Client: The target is a four-helix bundle copper-binding protein from Cytophagales, possibly one domain of it, and the binder is a nanobody.

Target sequence: MEAMQHEHTHTDTCFDCAETCERCVTALLEMGEEDSKGHDLTACIKLCRDCADICTLCGRLEARGSQFMKSYMTVCAEACEACAAECEKHADHVAHCKACAEACRKCAEECRAMAA

Starting nanobody: QVQLQESGGGLVQAGGSLRLSCAASGSTDSIAIMGWYRQAPGKEREFVAGIFSSGRANYADSVKGRFTISRDNAKNTVYLQMNSLKPEDTAVYYCAVILAGEFSGRISGEEEYAYWGQGTQVTVSS

Structure prediction before any mutation:
Amino acid sequence: MEAMQHEHTHTDTCFDCAETCERCVTALLEMGEEDSKGHDLTACIKLCRDCADICTLCGRLEARGSQFMKSYMTVCAEACEACAAECEKHADHVAHCKACAEACRKCAEECRAMAA
Amino acid sequence: QVQLQESGGGLVQAGGSLRLSCAASGSTDSIAIMGWYRQAPGKEREFVAGIFSSGRANYADSVKGRFTISRDNAKNTVYLQMNSLKPEDTAVYYCAVILAGEFSGRISGEEEYAYWGQGTQVTVSS
Repeated sequence: MEAMQHEHTHTDTCFDCAETCERCVTALLEMGEEDSKGHDLTACIKLCRDCADICTLCGRLEARGSQFMKSYMTVCAEACEACAAECEKHADHVAHCKACAEACRKCAEECRAMAA
Repeated sequence: QVQLQESGGGLVQAGGSLRLSCAASGSTDSIAIMGWYRQAPGKEREFVAGIFSSGRANYADSVKGRFTISRDNAKNTVYLQMNSLKPEDTAVYYCAVILAGEFSGRISGEEEYAYWGQGTQVTVSS
């Protein structure tokens, strides 16, 4: 019988961040040609794509207990921080950017707590 | 190394409130997470709440909505505001910290906490 609740782990945080970043990229691409007039979303898209990939690997390394996890946490934190900072520029006018920035800040915080 | 000093425990009637404090001294630049545990007589020590330097907090289900953890980074102090206290909250409350680089992704993992205070007694009378 499966447990009804488990505590949210860093693996969960990593994959949530990756998912949120992917959803953000998709949303920005759907509006990036006509609806984004007055806002340059290029840097946000680039950083969200990188962050999604990096967080996916972060979650996989953490889940398998990789010997490289601690050193990788620094890369993951840097990517999430950069992505969050860029997404925050658009959080007031793009809801997906707000969600992505929040997910990235949470992920970066945990990565920094895990890094040496 | 880190030294932890709790204060604020005592006797309170059910429904009442208490605020616990824990000041950290020593090598405090290395503290990533500060937390509270409690141990009732005859029971295992259990997680109550933990907080990152950002202020992001996690709570045990049994205290959600009643307890609030907060942190003053400038004073290296963590607080636990305990409202709507119940006799079941009676325990020795311990302050503990996780050092930077020692977090393994589970804030409620007792084994992750490197330093512990001496504890402060909280007694909730019916």

How does the nanobody sit?

Consultant: Structures and binding changes alike come from a computer model's assessment of each variant, not from measurement. Numbering is sequential along each chain, rather than by an antibody scheme.

In CDR2, F52 packs against the target's E109 and E110, S54 hydrogen-bonds to E109, and R56 forms salt bridges with both glutamates while lying near the target's like-charged K106. In CDR3, F103 rests on the target's E110, A113 and M114. The backbone of G101 hydrogen-bonds to the target's K70, A113 and A115, that of G105 bonds to its H10, and S108 bonds to its E7. CDR1's A32 also meets the target's A113.

Client: What do the binder mutations A100V and F103I do?

Consultant: Predicted binding is much weaker, with no reliable pose. A100 only grazes the target's A113 and A115, whereas F103 lies across a helical patch. Isoleucine may cover that patch less well than a flat ring, though the valine could also be responsible.

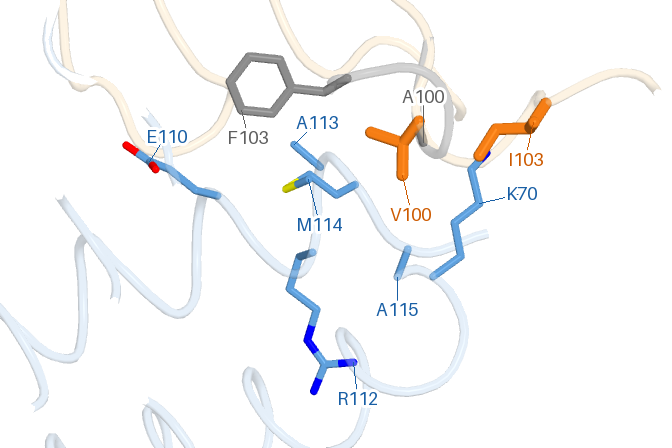
F103I and A100V overlaid on the earlier pose near the target's E110, A113 and M114, with old side chains gray, new ones orange and target residues blue. These views use one predicted model apiece and draw its polar contacts as dashes; the text goes by what most predictions agree on, which may be fewer bonds.

Client: What about S54D with G105R?

Consultant: This pair also has far weaker predicted binding and no dependable pose. Aspartate would put a negative charge beside the target's E109, and arginine adds bulk where the binder's backbone meets the target's H10. Either could be disruptive.

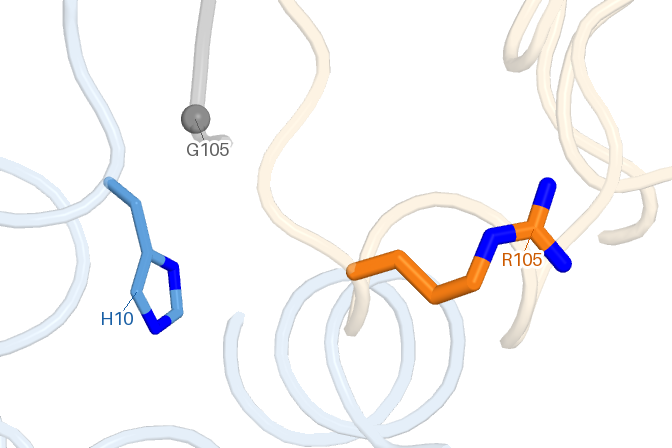
G105R overlaid on the earlier pose beside the target's H10.

Client: And G105F alone?

Consultant: Binding is predicted to be much weaker, and the model cannot place the nanobody confidently. This trial isolates position 105. Glycine's small size or backbone flexibility probably allows the close approach to the target's H10.

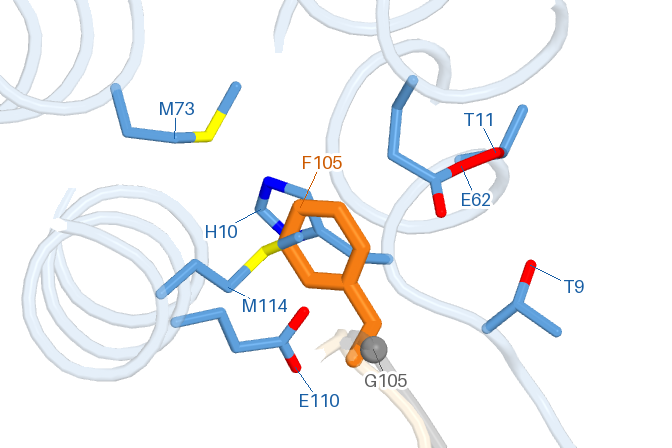
G105F overlaid on the earlier pose among the target's T9, H10, E62 and M114.

Client: How do S54I and R106K fare?

Consultant: They make predicted binding far weaker, leaving the pose uncertain. Isoleucine lacks the hydroxyl that bonds to the target's E109. Lysine keeps the charge of the binder's R106, which only brushes the target's E7, so I suspect S54I more, without proof.

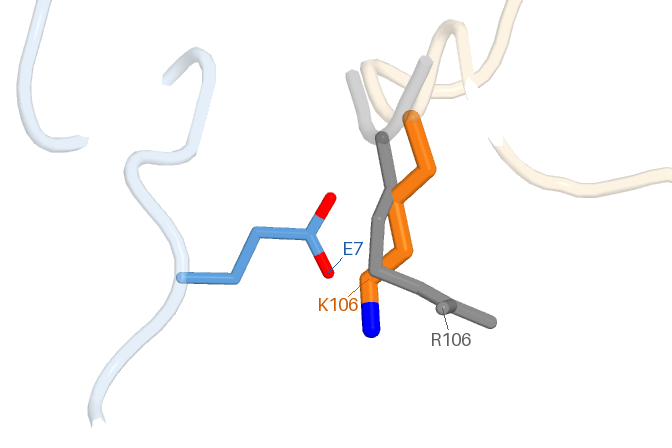
R106K beside the target's E7.

Client: What happens with E102I and S108G?

Consultant: Predicted binding is again much weaker, with no settled pose. The binder's E102 has little contact with the target's A113, but glycine at 108 removes the hydroxyl bonding to the target's E7. Either mutation might also reshape CDR3.

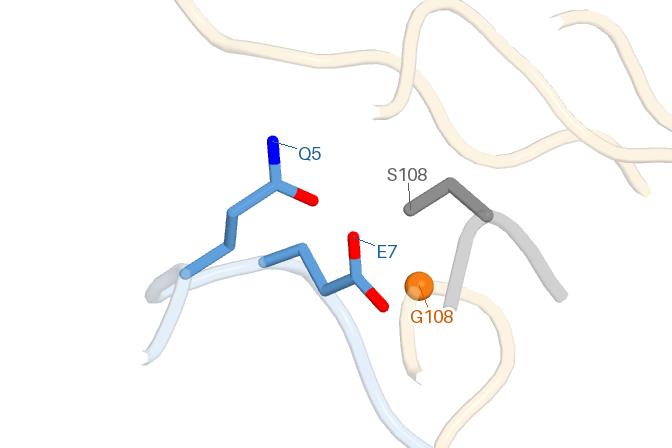
S108G near the target's Q5 and E7.

Client: What do S53K and S104N do?

Consultant: Predicted binding is stronger, and this becomes the working design. S53 has no consistent contact, while K53 just reaches the target's E109. S104 skims the target's E62 and M114, while N104 hydrogen-bonds to its K70. Backbone bonds also appear from S54 to the target's E109 and from F103 to its A113. Asparagine's reach and a positive charge near glutamate may both help.

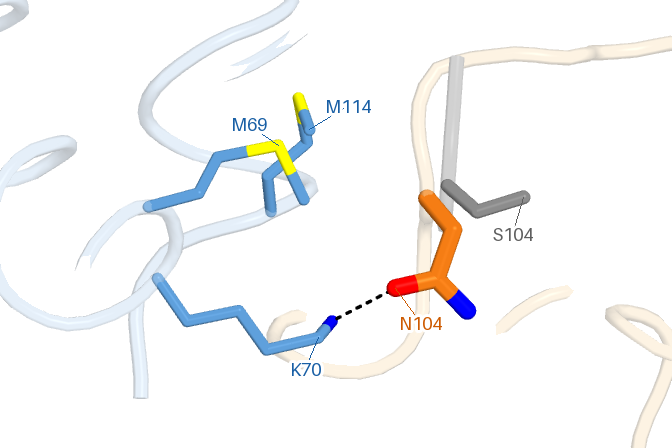
S104N near the target's M69, K70 and M114.

Client: On that design, how about G101Y and R106F?

Consultant: Their predicted binding is far weaker, without a convincing pose. G101's backbone bonds to the target's K70 and A113, where a tyrosine may not fit. The binder's R106 only grazes the target's E7 and T9, but losing its charge could matter too.

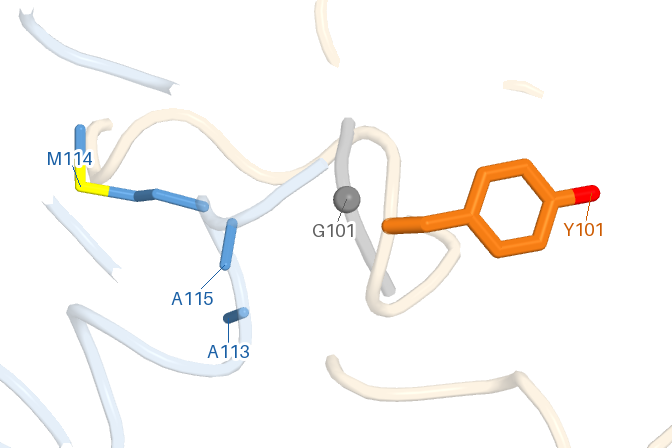
G101Y overlaid on the earlier pose beside the target's A113, M114 and A115.

Client: And G101M with G105S?

Consultant: Much weaker binding is predicted, and no trustworthy pose emerges. Both glycines bond to the target through their backbones, so even modest side chains may crowd it or alter the loop. This trial cannot separate the two effects.

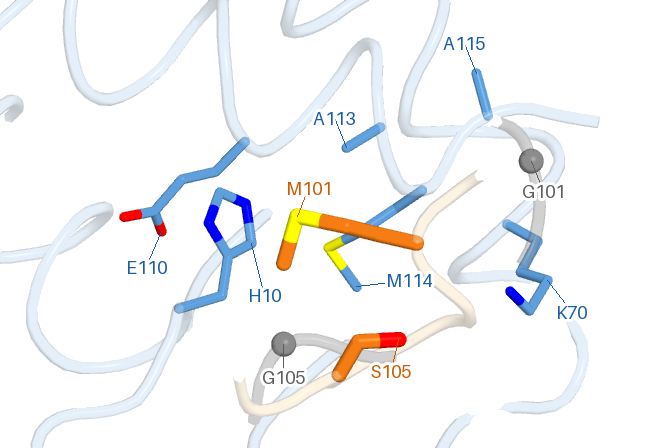
G101M and G105S overlaid on the earlier pose near the target's H10, K70 and A113.

Client: What about K53V and R56Y?

Consultant: Predicted binding is weaker. V53 loses the light touch on the target's E109. Y56 packs against and hydrogen-bonds to the target's K106, but gives up the salt bridges to E109 and E110. F52 gains contact with the target's A113, while F103 loses its backbone bond there. Removing two positive charges near the glutamates plausibly outweighs the gains.

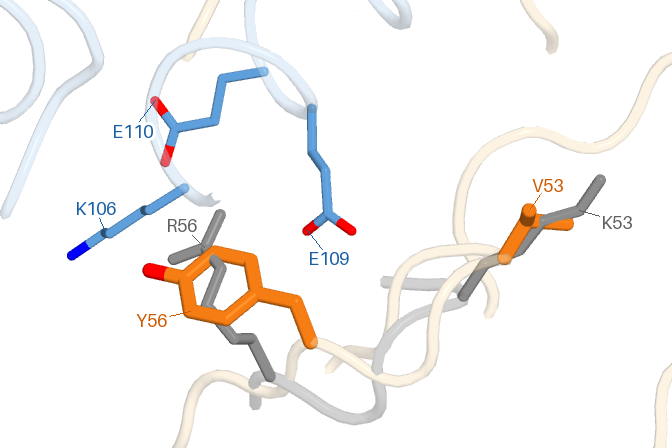
R56Y and K53V near the target's K106, E109 and E110.

Client: How do S54T and G105V do?

Consultant: They leave predicted binding far weaker and the pose unresolved. Threonine keeps a hydroxyl that might bond to the target's E109, whereas valine puts a branched side chain by its H10. Given G105F, losing the glycine is the likelier cause.

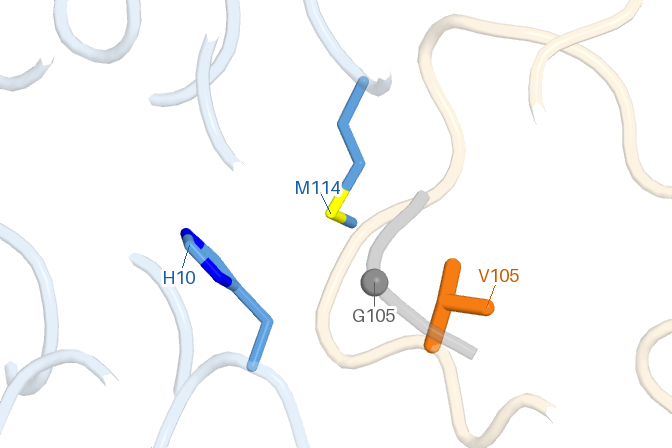
G105V near the target's H10 and M114.

Client: What does N58F do?

Consultant: It gives stronger predicted binding and joins the working design. N58 in CDR2 has no lasting contact, but F58 packs against the target's H8, probably because a broad ring suits the histidine. R56 also sheds its close like-charge encounter with the target's K106. The gain comes despite A32 and R56 losing packing on the target's A113 and E110, respectively.

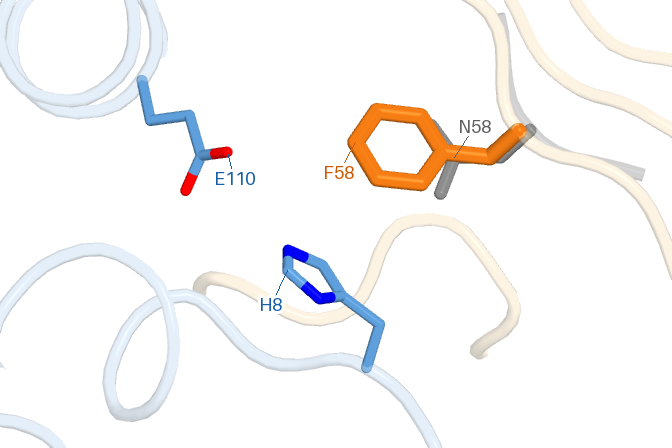
N58F near the target's H8 and E110.

Client: What if F58N and N104S restore those two starting residues?

Consultant: Binding is predicted to be weaker. The packing on the target's H8 and the bond from 104 to its K70 both go, and R56 is again close to the target's K106. S54 and F103 lose backbone bonds to the target's E109 and K70, respectively. This fits the value of F58, but leaves N104's share unclear.

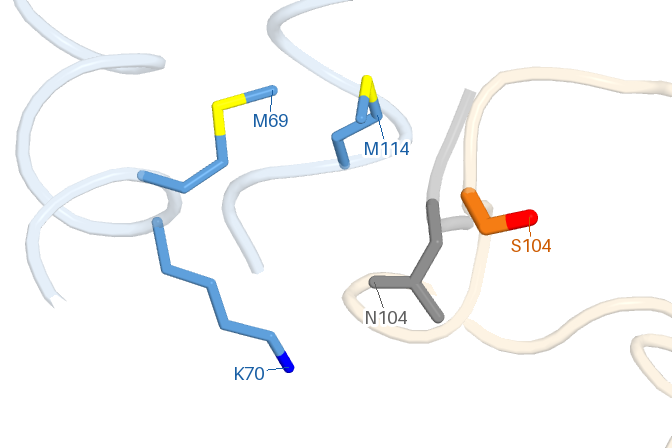
N104S near the target's M69, K70 and M114.

Client: And F58N with N104Y?

Consultant: Here predicted binding is much weaker. N58 hardly reaches the target's H8, and Y104 leans on its K70 without hydrogen-bonding. F103's bond to that lysine goes too, and R56's like-charge encounter returns. Only position 104 differs from the previous trial, suggesting that tyrosine suits it less than serine does, perhaps because of bulk.

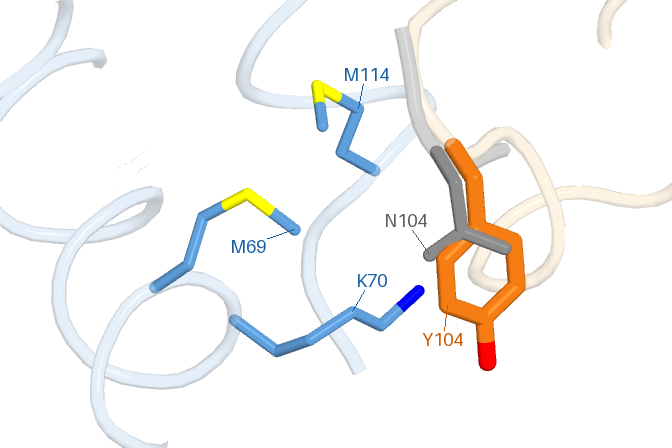
N104Y beside the target's M69, K70 and M114.

Client: What about R56A with F103R?

Consultant: The prediction is far weaker binding, with no credible pose. Alanine cannot form salt bridges to the target's E109 and E110, and arginine replaces the ring on its A113 and M114 with a charged group. Two central contacts change at once, so neither can be singled out.

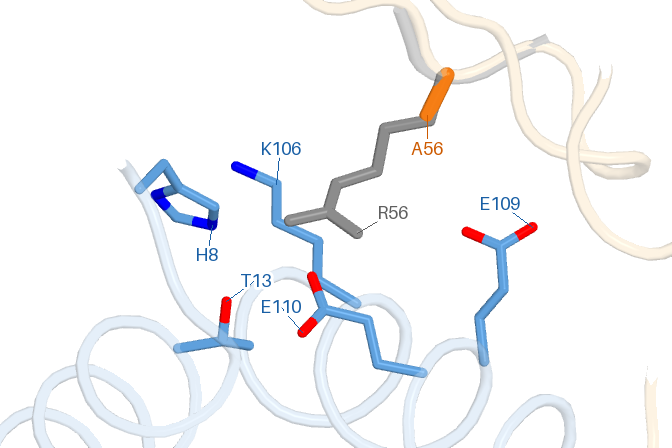
R56A overlaid on the earlier pose near the target's K106, E109 and E110.

Client: And the binder mutations A100K and E112Q?

Consultant: Predicted binding is stronger, so both enter the working design. K100, like the alanine, only grazes the target's A113, and binder position 112 has no regular contact either way. E102 and F103 gain backbone bonds to the target's A113, and the binder's R106 packs on its E7, while F103 and N104 lose their bonds to its K70. The mutated residues' own contacts don't explain the gain. A more positive CDR3 may suit the nearby target glutamates, or the loop may settle differently.

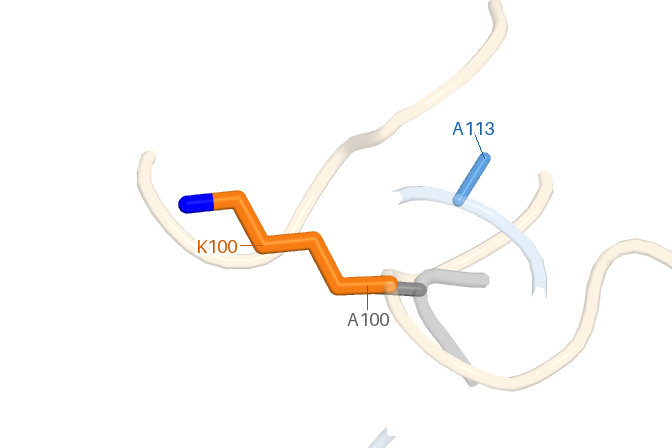
A100K beside the target's A113.

Client: Which design comes out best overall?

Consultant: The one carrying S53K, N58F, A100K, S104N and E112Q. Its predicted binding is much stronger than the starting design's, though the modelled interface is only moderately confident.

Final nanobody: QVQLQESGGGLVQAGGSLRLSCAASGSTDSIAIMGWYRQAPGKEREFVAGIFKSGRAFYADSVKGRFTISRDNAKNTVYLQMNSLKPEDTAVYYCAVILKGEFNGRISGEEQYAYWGQGTQVTVSS

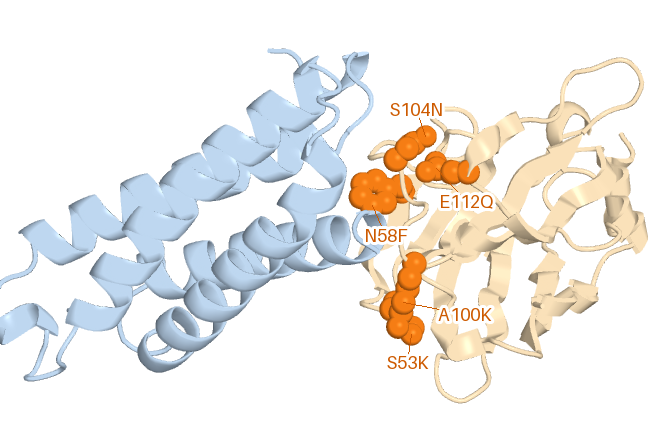
The whole final complex, with the target pale blue, the binder pale orange and side chains that differ from the start as orange spheres.

Client: So what does this target want from a binder?

Consultant: The predictions favor positive and hydrogen-bonding side chains facing the target's glutamates: R56 at E109 and E110, S54 at E109, and the binder's R106 and S108 at E7. They also favor aromatic rings, with F52 against the target's E109 and E110, F58 on its H8, and F103 across its A113 and M114. CDR3 lies close enough for backbone bonds, from positions 101 to 103 to the target's A113 and from 105 to its H10, which seems to call for glycine at 101 and 105.

The predictions argue against bulk at those glycines or at 104, against stripping positive charge from CDR2, and against replacing S54 or F103. The clearest lessons are to keep G105 and to place a phenylalanine at 58, since those rest on single mutations, while the others are inferred from pairs.